The target is a bacterial Ala-tRNA(Pro) hydrolase: MTDLTEPAAPALAPGPHHATPERLLARLGELGIQTRTVEHPPLYTVEESRRLRGDLPGGHCKNLFLKDRKDQLWLVVTLEDRPIEMKSLSDRIGSARLSFGRPELLVEALGVTPGAVTPFSLINDPAQRVTVVLDRGMLDLDPLNYHPLTNRATTAIAPADLLRFIAACGHTPRIVDLA

We start from this 76-residue minibinder: SEVERLKRRLKELAREFEEASYEEKEAVRQRIYRVWDRLLKVREENGLEDEDDEELYQMALVLYNPNDYSYEEMLQ

A model of the two together, with the target as the first chain:
């Protein structure tokens, strides 16, 4: 038995100052960005995810929340089927040696849990603690589908509008060919 | 070591997650996140973040991309 079988700590969750999904969608509307959002139960299996993806047009992505050995934080957004090799990734994005960022750091910095990582979480990073990297090949797909700060929904956005949103969050993304 | 003990705990929780009822899965997932967080913190505190650890990288891929990987893949 580990220390983690003691009385439970509170669930890992966004703090009161992090944007809600509702605030995110309102912000997108304020920016004049058209989106479509589908609500669904939390997705716990590959089968459930595959079924949902078959019903949603456009591109589907995966997200890597990373820390490098110089303590820079990174959010890498790439095509769902893009193979990731960590050694080559650092050279391609210009980071020091990479490791995965801790869940508590993810929640603190971006206001999402590991199952809901999304470029929309940059709304929670006005200080630009996180460097965002976008897969060039991903930007050829329209729309793109991401969680809107919750794993209970999926939001479709055009790639040009994703770039507008990221810029409105104060970020300048690095667009990298990850093929 | 503490890292190896936490890896074993994570694998136990991954099996629990796969076996849990739909209603229980989120609670098990939260326990998984806490153990994972502690594991990465212990590696950082002991200066081990730069060491190659293929098992750890597979665990991370599964945990941060549950749409692409089942938690059973942490057991392999």
């Amino acid at each position: 038995m580990t220390d983690l079988t003691e009385p439970a700590a509170p669930a890992l969750a966004p703090g009161p100052h992090h944007a809600t999904p509702e605030r995110l969608l309102a912000r997108l509307g304020e920016l004049g960005i058209q989106t479509r959002t589908v609500e669904h139960p939390p997705l716990y299996t590959v089968e459930e995810s595959r079924r949902l993806r078959g019903d949603l047009p456009g591109g589907h992505c995966k997200n890597l929340f990373l820390k490098d050995r110089k303590d820079q934080l990174w959010l890498v957004v790439t095509l769902e089927d893009r193979p990731i090799e960590m050694k080559s990734l650092s050279d391609r994005i210009g980071s020091a040696r990479l490791s995965f960022g801790r869940p508590e750091l993810l929640v603190e910095a971006l206001g999402v849990t590991p199952g809901a990582v999304t470029p929309f979480s940059l709304i929670n990073d006005p200080a630009q603690r996180v460097t965002v990297v976008l897969d060039r090949g991903m930007l050829d797909l329209d729309p793109l589908n991401y969680h809107p700060l919750t794993n209970r929904a999926t939001t479709a956005i055009a790639p040009a509008d994703l770039l507008r949103f990221i810029a409105a969050c104060g970020h300048t993304p690095r667009i990298v060919d990850l093929a | 070591s503490e890292v190896e003990r936490l890896k074993r705990r994570l694998k136990e929780l991954a099996r629990e997650f796969e076996e849990a009822s739909y209603e229980e899965k989120e609670a098990v997932r939260q326990r998984i996140y806490r153990v994972w967080d502690r594991l990465l913190k212990v590696r950082e505190e002991n200066g081990l973040e730069d060491e190659d650890d293929e098992e750890l990288y597979q665990m991370a891929l599964v945990l941060y991309n549950p749409n692409d990987y089942s938690y059973e893949e942490m057991l392999q």

The binder's second helix runs from target Y44, past P114, to R102, P103 and E104. An acidic loop then meets target K67, K87 and R97, the third helix covers target F100, and the next loop reaches target S49, R53 and K62. Nothing here is measured: all structures and effects on binding are a model's predictions. Each design is built on and compared with the best so far, called the template.

We begin with F to M at position 17 and Y to E at position 22. Both original rings rest on target Y44, and Y22 also hydrogen-bonds to the target backbone at P42. Our model suggests that the pair does not affect recognition of the target. M17 still meets Y44 while E22 makes no lasting contact, so neither ring seems essential here. The template stays.

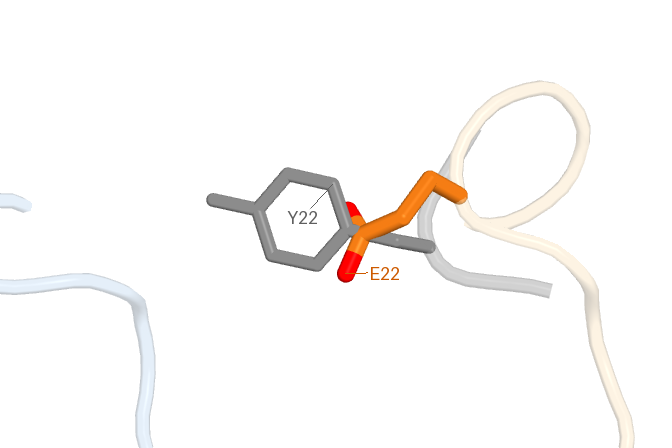
Y to E at position 22, with the old binder overlaid on the new pose; old side chains are gray, new ones orange and target residues blue, though none is near enough to draw here. These views use one predicted model apiece and draw its polar contacts as dashes; the description keeps to bonds found in a majority of the models.

Next come K to D at position 41, beside target R102, and Y to R at position 64, where the tyrosine touches target F100 and P114 and bonds to the G101 backbone. By the model's reckoning, this variant is a far weaker binder than the template. It cannot be placed reliably, so contacts offer no explanation, though a charge beside nonpolar F100 may be costly.

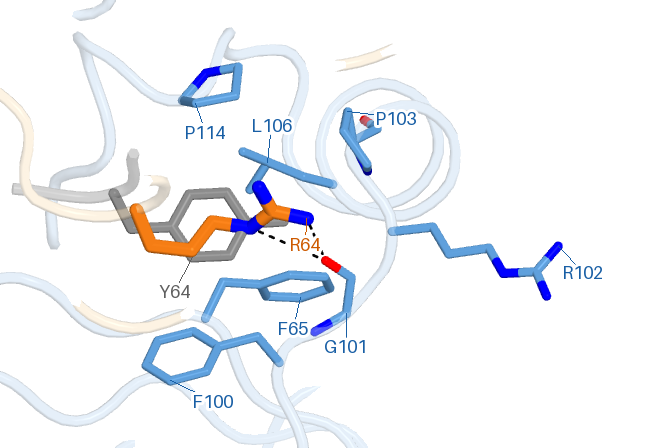
Y to R at position 64, with target F100, G101 and P114.

In the second helix we try R to E at position 29 and D to P at position 37. R29 touches target Y44 and the L43 backbone, while D37 forms a salt bridge with target R102 and bonds to the E104 backbone. The predicted strength of binding shrinks sharply. E29 only grazes Y44, and P37 makes neither polar link. Proline may also distort the helix, but either swap could be responsible.

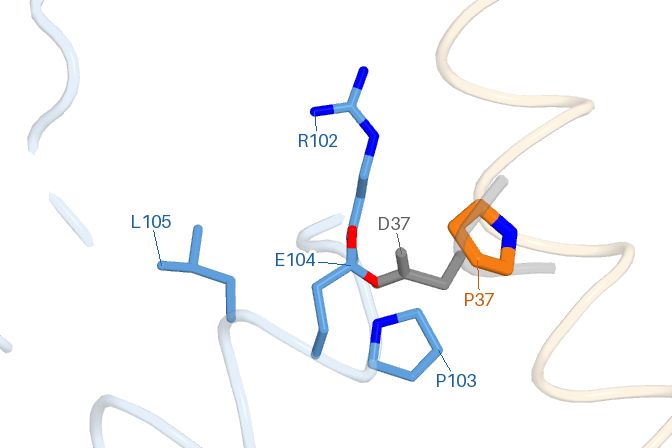
D to P at position 37, with target R102, P103 and E104.

Binder K25 leans on target Y44, and E26 hydrogen-bonds to it. If we introduce K to R at position 25 and E to D at position 26, what we see in the model is steady binding. Both contacts survive, as suits swaps that preserve charge. D26 adds a salt bridge to target R152 without evident benefit.

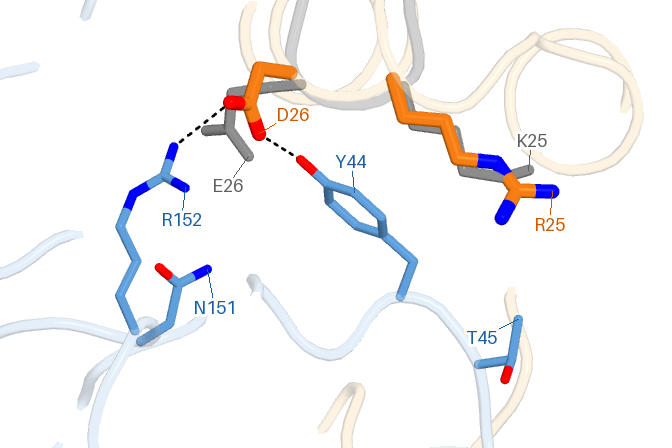
K to R at position 25 and E to D at position 26, with target Y44 and R152.

Further along, K to W at position 41 and E to Y at position 44 replace a neighbor of target R102 and a salt-bridge partner of target K67. According to the prediction, the binder is no better or worse at holding the target. W41 lies against R102 and Y44 hardly reaches K67, suggesting that these two binder charges can be spared together.

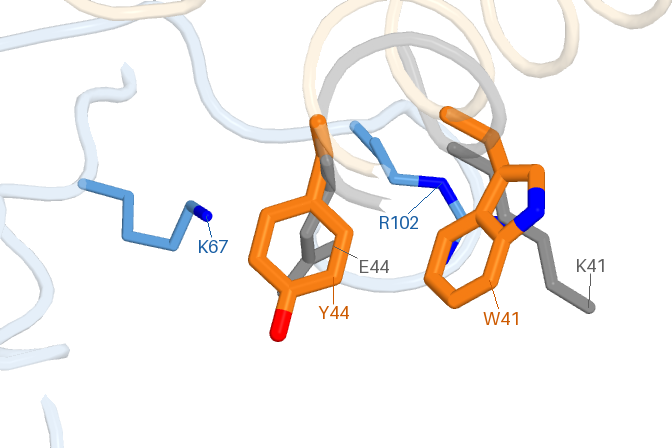
K to W at position 41 and E to Y at position 44, with target K67 and R102.

Another design pairs K to A at position 41, again beside target R102, with N to Q at position 67, a loop residue touching target S49 and R53. Modelled binding comes out about equal to the template's. A41 still meets R102, and Q67 leaves S49 but keeps its backbone bond to R53. Side-chain size appears to matter little at position 41.

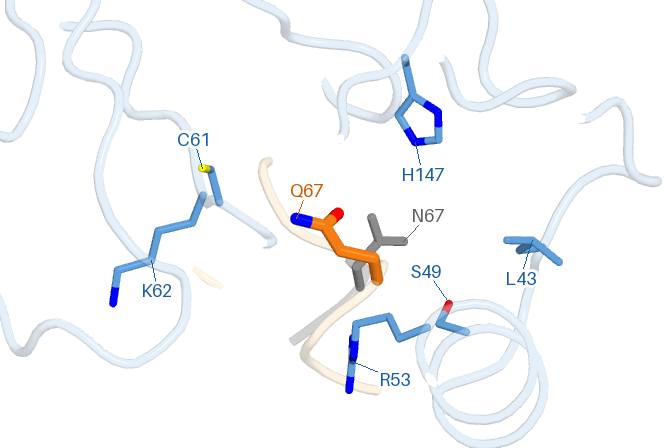
N to Q at position 67, with target S49, R53 and H147.

Now take D to M at position 37, the partner of target R102, and N to S at position 65, which touches target K62 and bonds to the N63 backbone. Our model suggests that these swaps greatly hinder recognition. M37 lies against target L12, P103 and E104 but cannot form the salt bridge, and the shorter S65 loses both earlier contacts. Giving up polar links at two sites probably explains the drop.

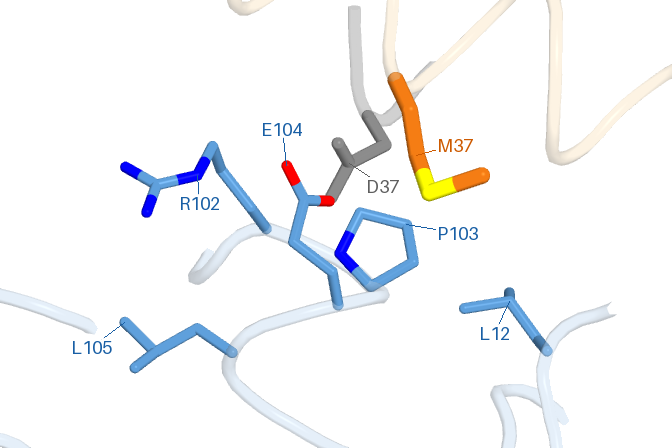
D to M at position 37, with target L12, R102, P103 and E104.

We turn to Y to I at position 22, beside target P42 and Y44, and Y to W at position 33, which touches target L12 and P114 and bonds to the G115 backbone. By the model's reckoning, this variant is as good a binder as the template. I22 has no stable partner, and W33 trades the G115 bond for contact with target T113. Neither tyrosine's hydrogen bond looks indispensable.

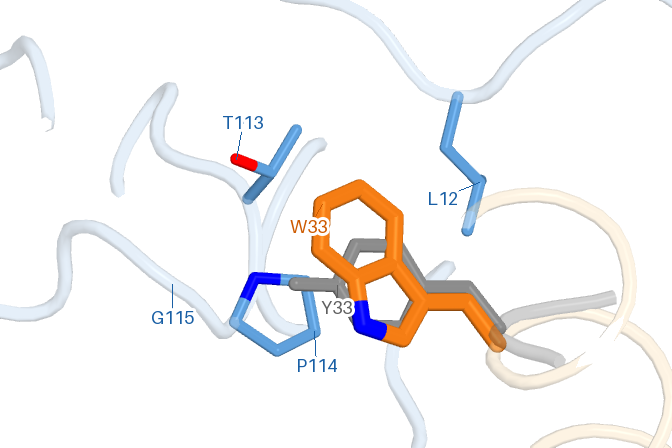
Y to W at position 33, with target L12, T113, P114 and G115.

In the loops we try D to N at position 52, which pairs with target K87 and R97, and N to W at position 67, beside target S49 and R53. The computed strength of binding persists. N52 loses the salt bridges, while W67 spreads across target residues including L43, L52 and H147. A loss and a gain may cancel, or both may be minor.

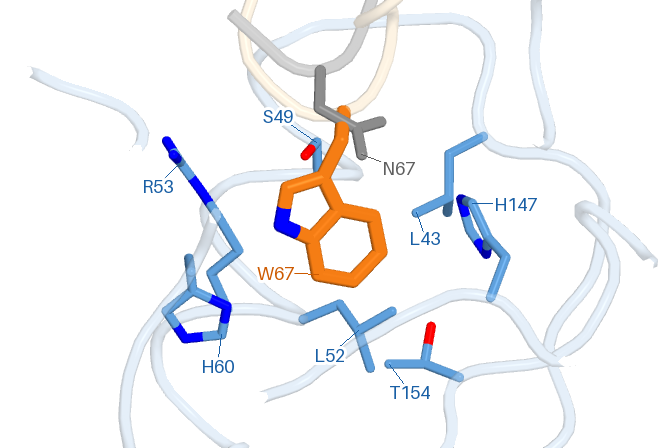
N to W at position 67, with target L43, L52, R53 and H147.

Binder D37 pairs with target R102, whereas Y69 only brushes target V46 and K62. If we introduce D to Q at position 37 and Y to F at position 69, the model shows looser binding. F69 settles against K62, but Q37 loses R102, and nearby binder Q30 and R34 lose polar links too. Every design replacing D37 has fared worse, which points to its charge, although none changes it alone.

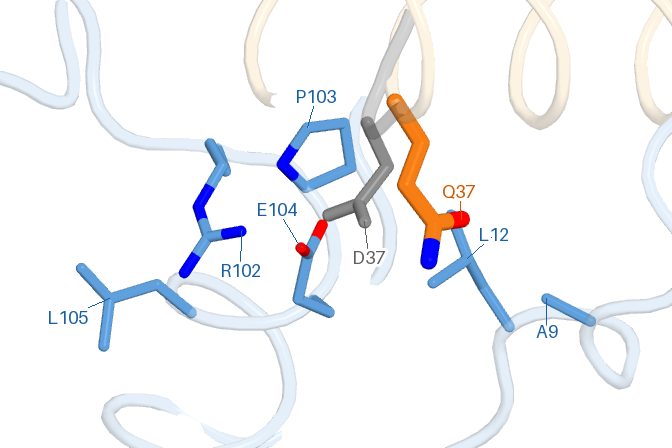
D to Q at position 37, with target L12, R102, P103 and E104.

Next are Y to L at position 64, which contacts target F100, G101 and P114, and N to E at position 65, which contacts target K62 and N63. The prediction leaves the binder no better or worse at holding the target. L64 retains F100, and E65 reproduces the asparagine's contacts. Position 64 apparently does not require a ring.

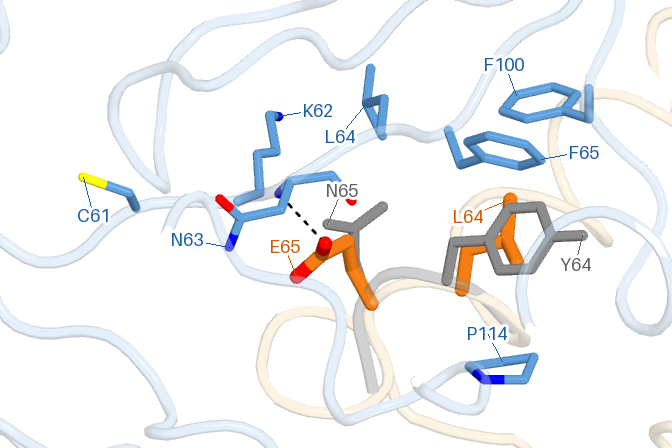
Y to L at position 64 and N to E at position 65, with target K62, N63, F100 and P114.

Still on the starting template, we make N to E at position 67, beside target S49 and R53, and D to S at position 68. D68 pairs with R53 but also sits near the target's negative E80. Predicted binding comes out stronger, and this design becomes the template. E67 adds a hydrogen bond to target H147, and S68 forms one with E80. Moving the negative charge along by one residue plausibly relieves repulsion while keeping an acid near R53.

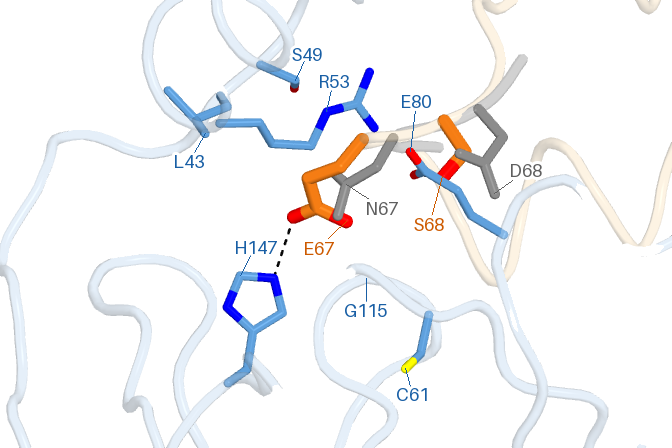
N to E at position 67 and D to S at position 68, with target S49, R53, E80 and H147.

On this template we try R to K at position 31, which touches target E6, and S to H at position 68, the partner of target E80. Our model suggests no effect on recognition. K31 has no lasting contact, while H68 keeps the E80 bond and also meets target R53 and K62. Position 68 seems to accept hydrogen-bond donors of different sizes. The template keeps its serine.

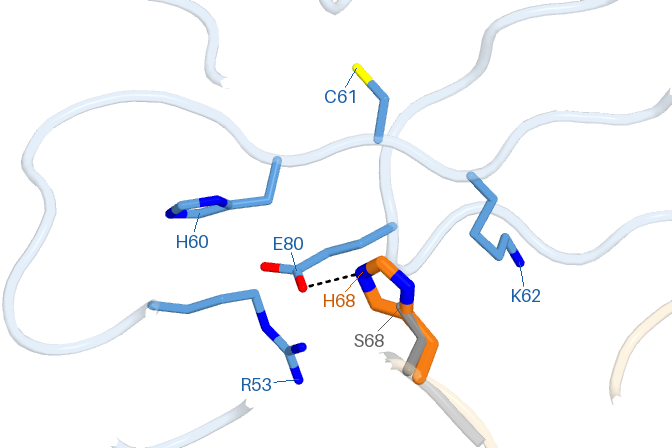
S to H at position 68, with target R53, K62 and E80.

F to M at position 17, on target Y44, now returns with L to I at position 63, which skims target P114 and G115. By the model's reckoning, this variant is a stronger binder, and both swaps join the template. Their own contacts hardly change, but binder Y22 and K25 now reach target E48, and E26 nestles against Y44. A subtle shift in seating may be responsible. M17 brought no gain alongside E22, so we cannot credit either swap alone.

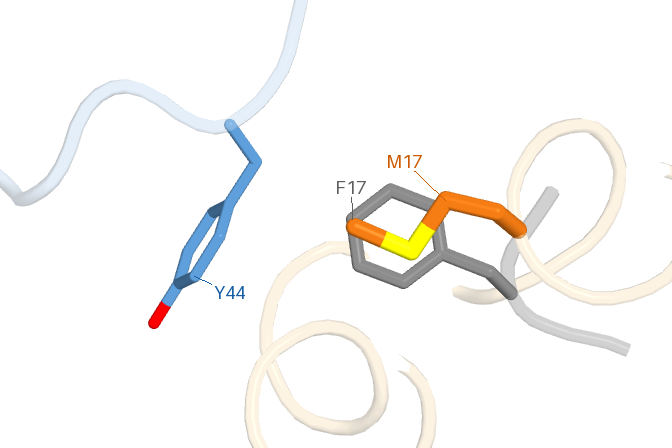
F to M at position 17, with target Y44.

Consider Y to P at position 69 and S to M at position 70. In this template Y69 hydrogen-bonds to target K62, and S70 lightly touches target V46. The expected strength of binding shrinks. P69 meets V46 instead of K62, and M70 adds only glancing contacts. The lost bond or proline's constraint on the loop could account for the decline.

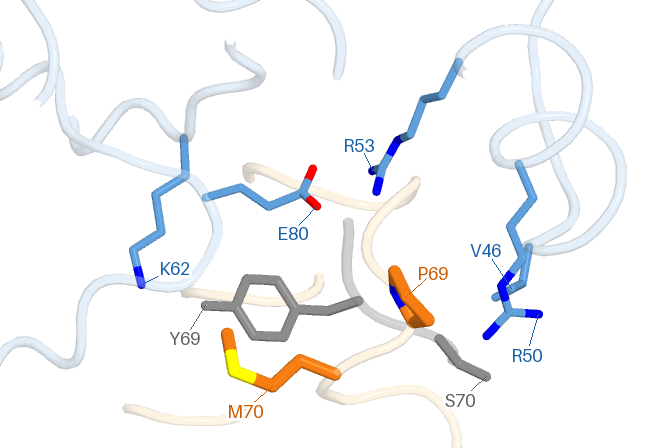
Y to P at position 69 and S to M at position 70, with the old binder overlaid on the new pose, near target V46, K62 and E80.

Binder K41 lies beside target R102, and A60 sits against target F100. If we introduce K to N at position 41 and A to L at position 60, we see looser binding in the model. N41 hydrogen-bonds to R102 and L60 still touches F100, but binder Y57 loses F100, and D37 and E49 each lose a polar link. Since position 41 has tolerated tryptophan and alanine, crowding by leucine is the likelier cause.

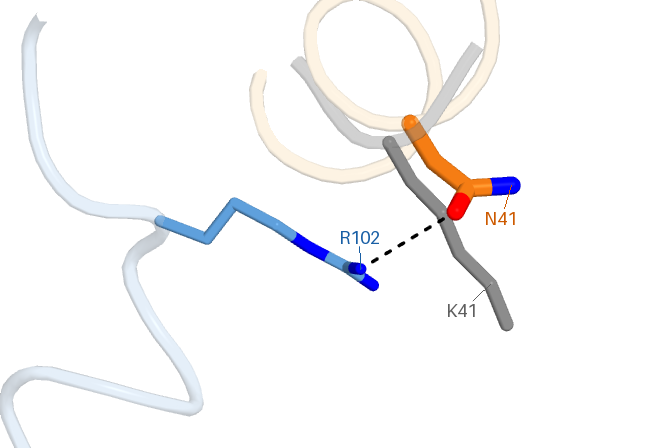
K to N at position 41, with target R102.

We then make Y to I at position 33 and Y to T at position 64. Both tyrosines touch target P114, with Y33 also reaching target L12 and G115, and Y64 reaching target F100, G101 and L106. According to the prediction, the pair makes the binder better at holding the target, and both swaps are kept. I33 rests on target P103 and P114, and the T64 backbone bonds to that of G115. Binder Y22 gains target P41 and L52, although S68 loses its E80 bond. Smaller side chains may let the helices settle more snugly.

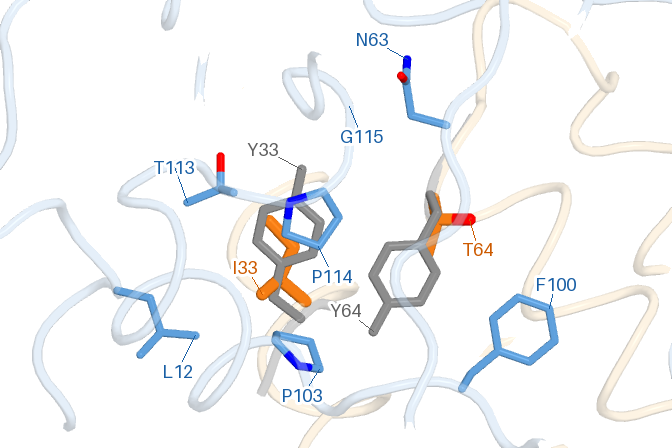
Y to I at position 33 and Y to T at position 64, with target F100, P103, P114 and G115.

That design is the best overall and is predicted to bind far better than the start. It carries M17, I33, I63, T64, E67 and S68: SEVERLKRRLKELAREMEEASYEEKEAVRQRIIRVWDRLLKVREENGLEDEDDEELYQMALVITNPESYSYEEMLQ

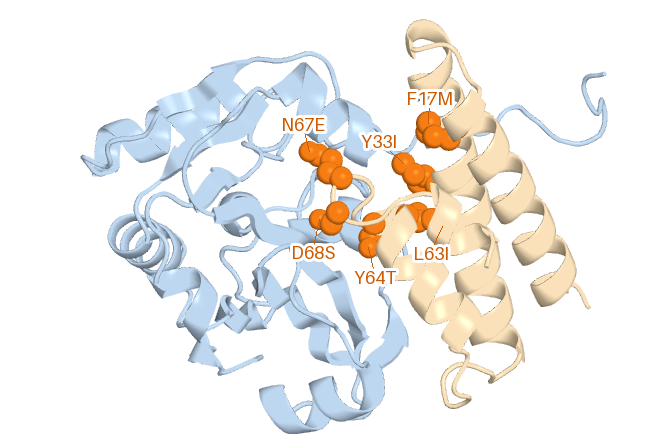
The final complex, with the target pale blue, the binder pale orange and side chains that differ from the start as orange spheres.

For this target, the predictions favor a binder that surrounds target Y44 using Y22, K25, E26 and R29, and covers target F100 using Y57, a small A60 and L61. Near target P114 and G115, they favor compact isoleucine and threonine at positions 33 and 64 over two tyrosines. Methionine at 17 and isoleucine at 63 are likewise favored as a pair, for less obvious reasons.

Among polar contacts, the best-supported preference is aspartate at 37, facing target R102. The predictions also favor asparagine or glutamate at 65 to reach the target's N63 backbone, glutamate at 67 near target R53 and H147, an uncharged polar residue at 68, and tyrosine at 69 against target K62. Acids at 44, 49 and 52 complement the target's basic patch, though those at 44 and 52 appear replaceable.

Because all swaps come in pairs, the cautions are inferences. The predictions argue against removing the charge at 37, adding bulk at 60, placing proline at 37 or 69, and combining arginine at 64 with aspartate at 41.